# Nanobody variants against a Pseudomonas LytTR family protein

The surface this binder covers is a set of strands and neighbouring loops on a LytTR family DNA-binding domain-containing protein from Pseudomonas. It mixes hydrophobic side chains with serines, arginines and exposed backbone. All structures and binding outcomes here are computed, not measured.

Target sequence: MQILVIKAEEHYVRITTSRGEELVLYRFSNALADVAEEDGSRVHRSYWVRRCAVVSRRTHGKNMELLMSNGVVVPVSRCYHELVNKMVRVQG

Starting nanobody: EVQLVESGGGVVQPGGSLRLSCVASRITYIPEVMAWYRQTPGNQRDWLATIDDSGNTYYADSVKGRFTVSRDNAKNTVYLQMNSLRPEDTALYYCRDLRKKYWGQGTLVTVSS

This is the structural model for those sequences.
């Protein structure tokens, strides 16, 4: 079962797969460490995404967001804009 | 308001095939990023496949190799070809426009001997 999105929510992480989502009592920093070998990236202070599951990137003024293959929309923090631009550009 | 209408569901034996269709109720509607989901009672909707407006496709591991999503933009229709069907594929199948967040009402697929 492949993780598509990890979102930090207070003391929990929300892990999204093709079968839905689970809320797990777990630190986001530990979740990021667990997926460090996976082909994905942190794109927001609270979000990690799988690279091959990113469908598109949209920019509205200074704001950027990603549409994931399962329909989840993920915001991109400004400090990650350059990384995301490179990530989407090489996907192809 | 746009309605998505799924069709093509039915009863099929294990190992069989079905082709589902998803069409919009309005001719001015242009599908953008379209996805298929399925749902069994008591469970969340499972994402199965997505096709973007450039024709790139994305699949959940559980259906990769057996299901194929496609589109015919001239007919504003999205298809799900389901091959090698198994009893666990029995579900209500939905299409969705991921950008506009529209859902269809679903078409039932039953796989049983």
């Amino acid at each position: 079962m492949q993780i598509l999105v990890i979102k930090a929510e207070e003391h929990y992480v929300r892990i999204t797969t093709s079968r839905g989502e689970e809320l797990v009592l777990y630190r986001f920093s530990n979740a990021l460490a667990d997926v460090a070998e996976e082909d994905g990236s942190r794109v927001h202070r609270s979000y990690w995404v799988r690279r091959c599951a990113v469908v598109s990137r949209r920019t509205h003024g200074k704001n950027m967001e990603l549409l994931m293959s399962n329909g989840v929309v993920v915001p991109v923090s400004r400090c990650y804009h350059e990384l995301v631009n490179k990530m989407v550009r090489v996907q192809g | 308001e746009v309605q998505l209408v799924e069709s093509g569901g039915g009863v099929v034996q294990p190992g069989g095939s079905l082709r589902l269709s998803c069409v919009a109720s309005r001719i001015t509607y242009i599908p953008e990023v379209m996805a298929w989901y399925r749902q069994t009672p008591g469970n969340q909707r499972d994402w199965l496949a997505t096709i973007d407006d450039s024709g790139n496709t994305y699949y959940a591991d559980s259906v990769k190799g057996r299901f194929t999503v496609s589109r015919d933009n001239a007919k504003n229709t999205v298809y799900l070809q389901m091959n090698s069907l198994r009893p666990e594929d029995t579900a209500l199948y939905y299409c969705r426009d991921l950008r506009k967040k529209y859902w269809g009402q679903g078409t039932l697929v039953t796989v049983s001997s």

Numbering is sequential along each chain and follows no antibody scheme. Mutations are always in the binder, and target residues are labelled as such.

At the start, CDR1 Val33 packs against target Val55 and Leu67. Framework Tyr37 and Trp47 hydrogen-bond to the backbone of target Asn70 and Ser69, respectively, and Asp46 forms a salt bridge with target Arg19.

## 1. Tyr58Trp + Arg99Tyr

CDR2 Tyr58 rests on target Val55 and Ser69. CDR3 Arg99 hydrogen-bonds to target Ser56 and packs on target Leu67 and the like-charged Arg58. According to the prediction, the pair makes the binder better at holding the target, and both mutations carry forward.

Trp58 adds target Ala53 and a hydrogen bond to the target Cys52 backbone. Tyr99 hydrogen-bonds to target Ser56 and Arg58, and binder Glu32 gains a salt bridge to that arginine. A broader ring and relief of charge repulsion may both contribute.

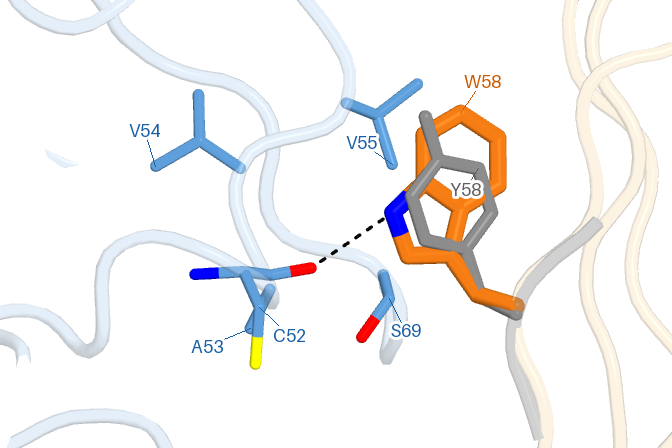
Tyr58Trp beside target Cys52, Ala53, Val55 and Ser69, with the old side chain gray, the new one orange and target residues blue. Here and below, any dashes link polar atoms that lie close in one sampled model; some don't hold up in repeat predictions, and the text doesn't count them.

## 2. Glu32Leu + Tyr99Val

CDR1 Glu32 and Tyr99 both engage target Arg58. The model expects binding to fall sharply with these mutations.

No reliable pose emerges. Neither new side chain can hydrogen-bond or balance the arginine's charge, so either could be responsible.

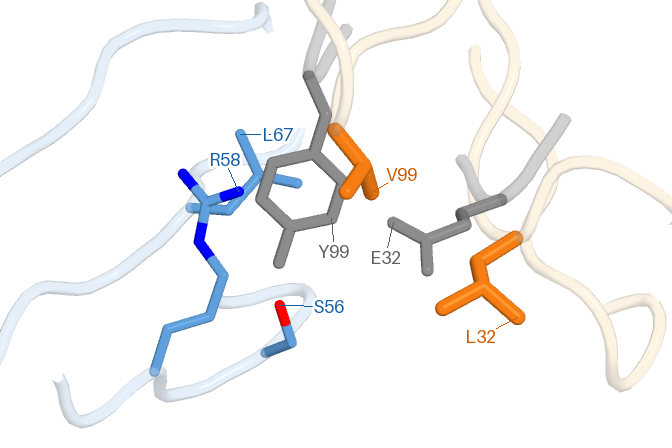
Glu32Leu and Tyr99Val near target Ser56, Arg58 and Leu67.

## 3. Thr50Ile + Tyr99Pro

CDR2 Thr50 hydrogen-bonds to the target Ser69 backbone, while Tyr99 touches target Ser56, Arg58 and Leu67. The pair is predicted to be highly detrimental to binding.

The binder's placement becomes uncertain. Two hydroxyls disappear, and proline may also distort CDR3.

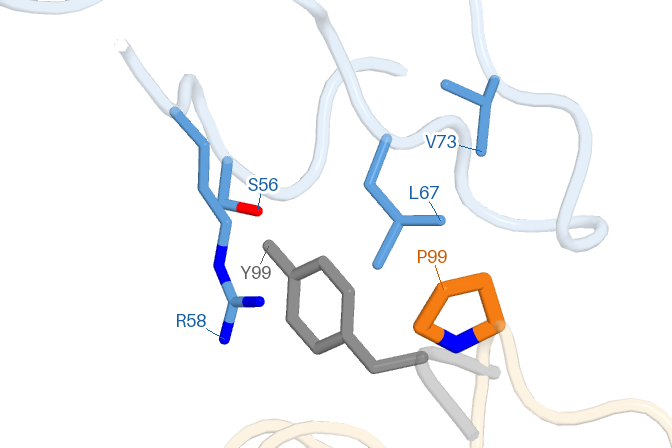
Tyr99Pro overlaid on the earlier pose, near target Ser56, Arg58 and Leu67.

## 4. Thr50Leu + Tyr99Trp

Thr50 again gives up its bond to target Ser69, and Tyr99, against target Arg58 and Leu67, becomes a larger aromatic. With these installed, the nanobody is expected to prove a far inferior binder.

The complex is too uncertain to read, and this variant cannot separate the two mutations.

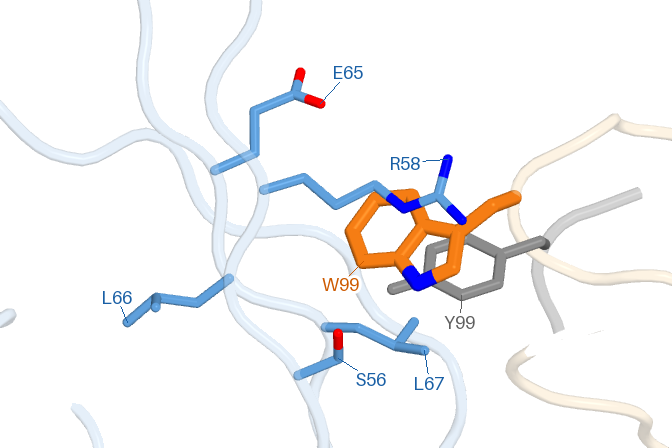
Tyr99Trp near target Ser56, Arg58, Glu65 and Leu67.

## 5. Leu98Ser

CDR3 Leu98 packs on target Leu67 and Gly71. According to the prediction, serine makes the binder much worse at holding the target.

Ser98 only grazes target Leu67. A small polar side chain probably leaves this hydrophobic patch poorly covered.

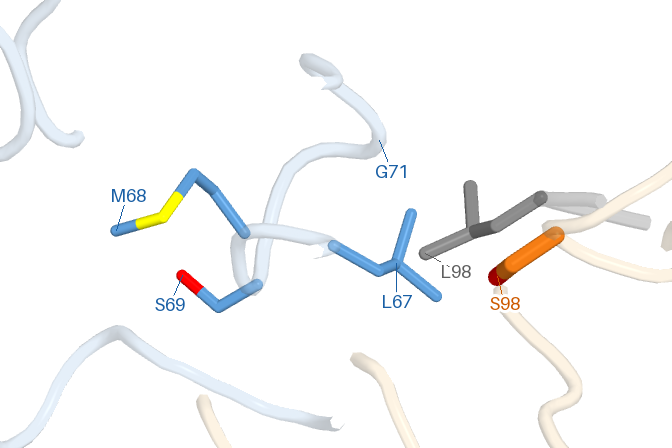
Leu98Ser beside target Leu67 and Gly71.

## 6. Thr50Leu + Leu98Gly

Thr50 bonds to target Ser69, and Leu98 covers target Leu67 and Gly71. For this pair, the model expects binding to drop steeply.

There is no dependable pose. Glycine plausibly empties the same space that serine did, though leucine at 50 may add to the loss.

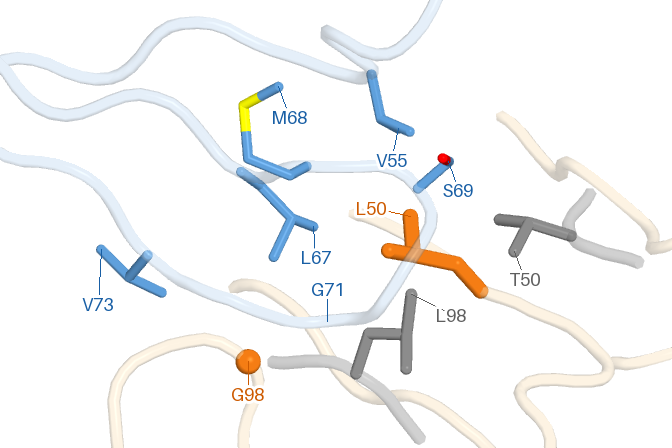
Thr50Leu and Leu98Gly near target Leu67, Ser69 and Gly71.

## 7. Ile30Pro

CDR1 Ile30 has no lasting contact with the target. Proline here is predicted to be beneficial for binding, and it joins the best design so far.

Pro30 has no lasting contact either, so contacts do not explain the gain. It may stiffen the loop carrying Glu32 and Val33.

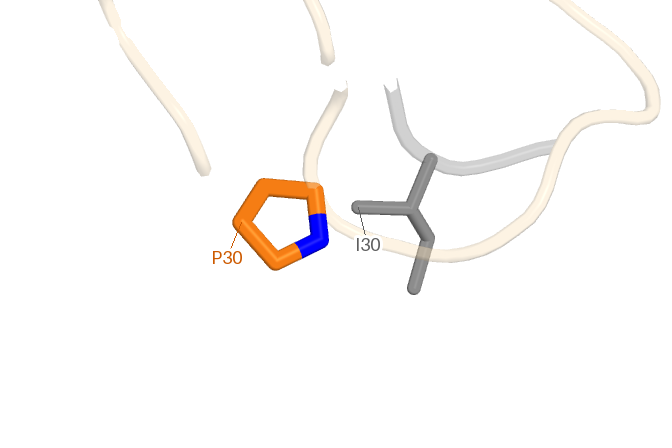
Ile30Pro, with no target residue close enough to draw.

## 8. Leu98Phe + Lys101Arg

Leu98 sits on target Leu67 and Gly71, and CDR3 Lys101 brushes target Val73. With both replaced, the nanobody is expected to be a much poorer binder.

The model finds no convincing placement. Phenylalanine may be too bulky here, but the arginine's role is unresolved.

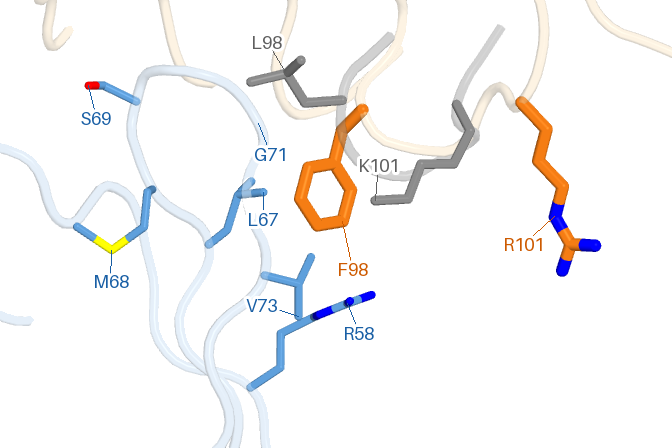
Leu98Phe and Lys101Arg overlaid on the earlier pose, near target Leu67, Gly71 and Val73.

## 9. Thr50Ile

This time Thr50, the partner of the target Ser69 backbone, changes alone. According to the prediction, the binder becomes far worse at holding the target.

No pose is trustworthy. Isoleucine keeps threonine's branching but replaces its hydroxyl with a larger nonpolar group, suggesting that the hydrogen bond, the small size or both matter. This mutation could suffice to explain variant 3.

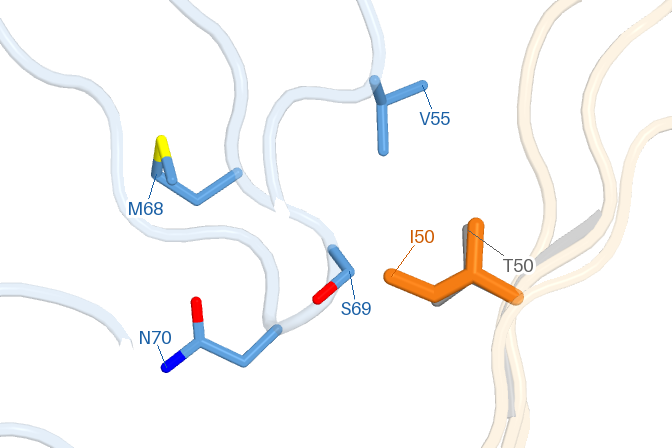
Thr50Ile overlaid on the earlier pose, near target Val55, Ser69 and Asn70.

## 10. Asp52Glu + Leu98Pro

CDR2 Asp52 lightly touches target Val55, while Leu98 packs on target Leu67 and Gly71. The model expects binding to fall a long way.

The docking is unresolved. Proline is the likelier cause, since it shortens a sensitive side chain and constrains the backbone, but it is not tested alone.

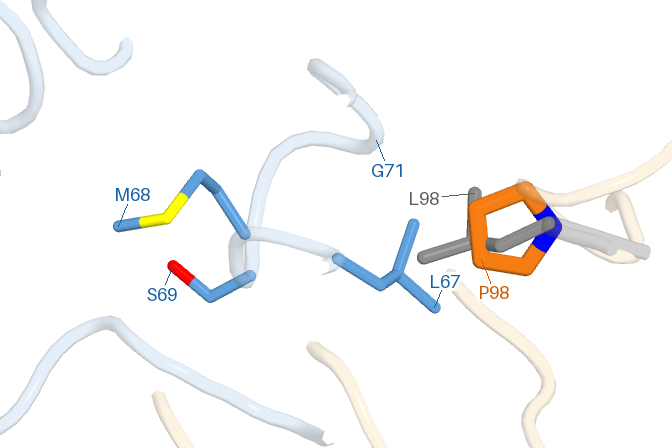
Leu98Pro overlaid on the earlier pose, near target Leu67 and Gly71.

## 11. Trp58Lys

Trp58 bonds to the target Cys52 backbone and covers target Ala53, Val55 and Ser69. Lysine is predicted to be severely detrimental to binding.

The binder lacks a well-defined position. A flexible, charged chain probably cannot replace the flat surface that tyrosine and tryptophan offer.

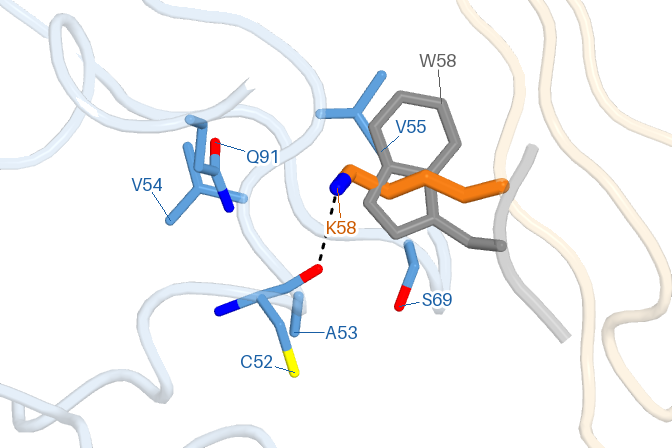
Trp58Lys near target Cys52, Ala53, Val55 and Ser69.

## 12. Trp58Ser + Tyr99Thr

Trp58 lies over target Val55. Tyr99 now hydrogen-bonds only to target Ser56, still packing on target Arg58 and Leu67. With both rings replaced, the nanobody is expected to prove a greatly inferior binder.

No credible pose appears. Small hydroxyl side chains presumably lack the reach and packing area needed at one or both sites.

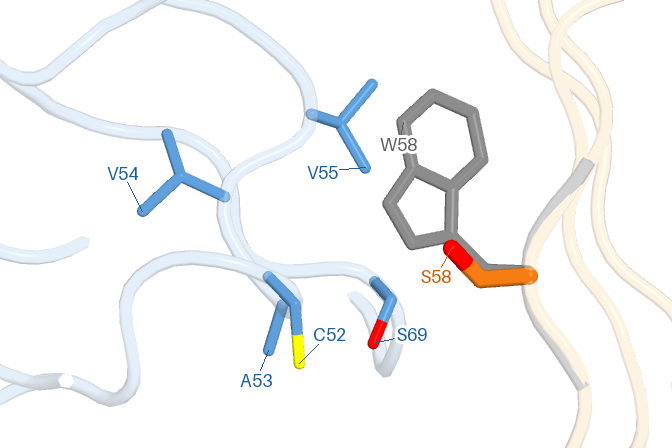
Trp58Ser overlaid on the earlier pose, near target Cys52, Val55 and Ser69.

## 13. Tyr99Lys

Tyr99 spans target Ser56, Arg58 and Leu67. According to the prediction, lysine leaves the binder much less able to hold the target.

Lys99 keeps only target Leu67. Elsewhere, Asp46 stops packing on target Arg19, and Trp47 loses target Leu4 and its backbone bond to target Ser18. Lysine likely restores the starting arginine's charge repulsion without its hydrogen bond.

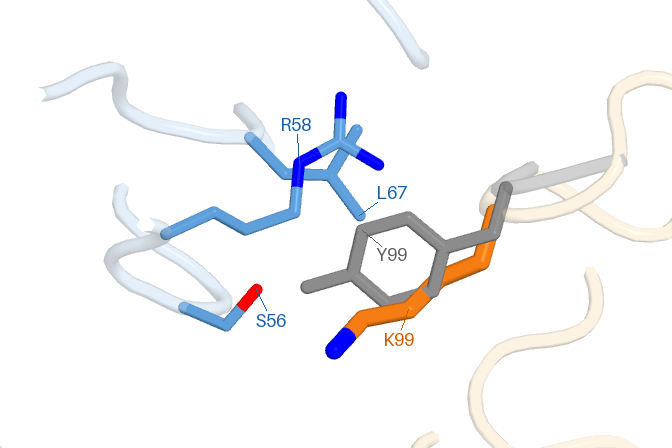
Tyr99Lys beside target Ser56, Arg58 and Leu67.

## 14. Tyr99Trp + Lys101Asn

Tyr99 bonds to target Ser56 and packs on target Arg58 and Leu67, while Lys101 skims target Val73. The model expects binding to rise, and both mutations carry forward.

Trp99 keeps the hydrogen bond and spreads across target Ser56, Arg57, Arg58, Glu65, Leu67 and Val73. Asn101 makes no persistent contact. Binder Glu32 gains a hydrogen bond to target Ser56, and binder Asp61 gains hydrogen bonds to target Ser18.

The wider ring plausibly helps, although Asn101 may contribute. Asp46 and Trp47 lose the same contacts as in variant 13, so those appear dispensable. In hindsight, Thr50Leu is the main suspect in variant 4.

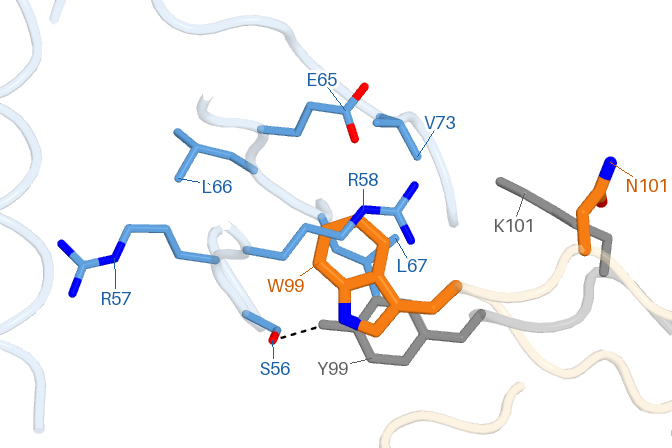
Tyr99Trp and Lys101Asn near target Ser56, Arg57, Arg58, Glu65, Leu67 and Val73.

## 15. Leu98Ile

Leu98, on target Leu67 and Gly71, is exchanged for its isomer. This is predicted to be strongly detrimental to binding.

Ile98 touches the same residues, while Trp99 loses target Glu65. That hardly explains so large a drop, but branching closer to the backbone may shift CDR3.

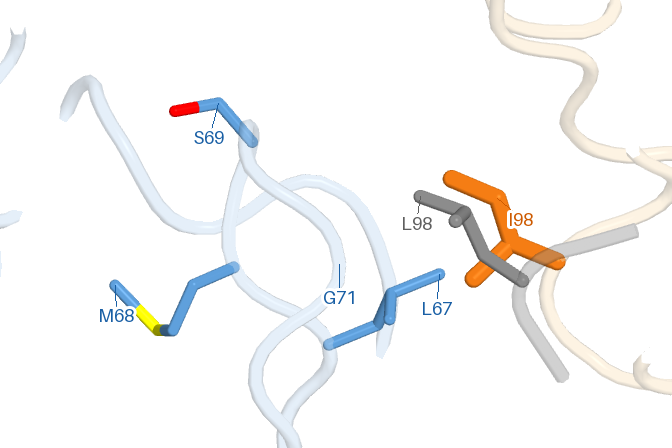
Leu98Ile beside target Leu67 and Gly71.

## 16. Asp52Thr + Lys100Arg

Asp52 just reaches target Val55, and CDR3 Lys100 has no stable contact. With these mutations installed, the nanobody is expected to be a roughly equivalent binder, and neither is kept.

Thr52 and Arg100 engage the target as little as their predecessors, which likely explains the tolerance.

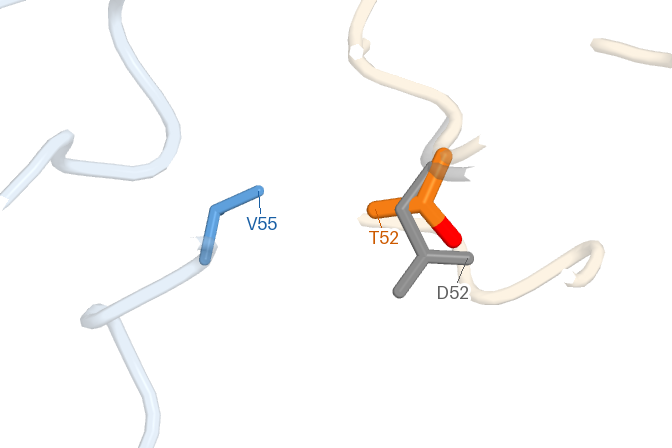
Asp52Thr beside target Val55.

## 17. Tyr29Ser + Ser54Gly

Neither CDR1 Tyr29 nor CDR2 Ser54 consistently touches the target. According to the prediction, the pair makes the binder about as good as before at holding it, and the best design so far stands.

The smaller replacements also form no steady contacts, so there is probably little to lose here.

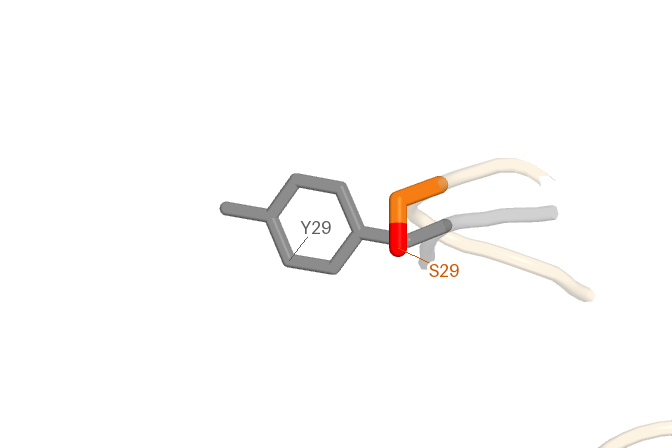
Tyr29Ser, with no target residue close enough to draw.

## What this target wants from a binder

The best design overall is variant 14, carrying Ile30Pro + Tyr58Trp + Arg99Trp + Lys101Asn relative to the start. It is predicted to bind far better than the starting nanobody, with a confidently modelled interface.

Final sequence: EVQLVESGGGVVQPGGSLRLSCVASRITYPPEVMAWYRQTPGNQRDWLATIDDSGNTWYADSVKGRFTVSRDNAKNTVYLQMNSLRPEDTALYYCRDLWKNYWGQGTLVTVSS

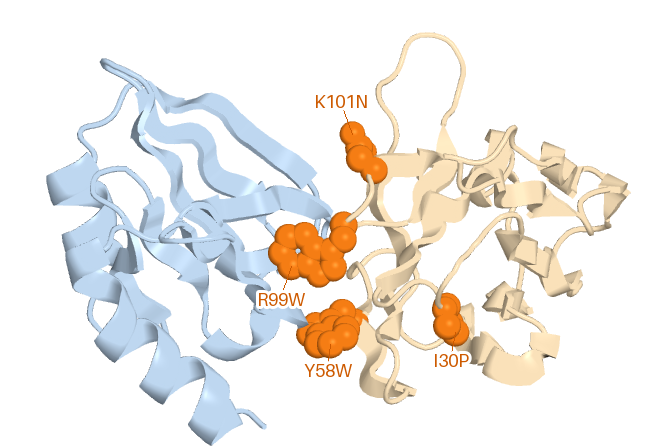
The final complex, with the target pale blue, the binder pale orange and side chains that differ from the start as orange spheres.

The predictions favor large aromatics that can donate a hydrogen bond at two binder positions: Trp58 over target Val55 and Ser69, and Trp99 along target Ser56, Arg58 and Leu67. They also favor leucine specifically at 98, against target Leu67 and Gly71, and the small, polar Thr50 at the target Ser69 backbone.

In the final model, binder Val33 adds hydrophobic packing, while Glu32, Tyr37 and Trp47 supply hydrogen bonds and Asp61 pairs with target Arg19. None of these is varied alone. Proline is favored at binder position 30, apparently indirectly, and positions 29, 52, 54 and 100 tolerate the paired changes in variants 16 and 17.

The predictions argue against lysine at binder positions 58 or 99, larger hydrophobic residues at 50, and shrinking or reshaping Leu98, even to isoleucine.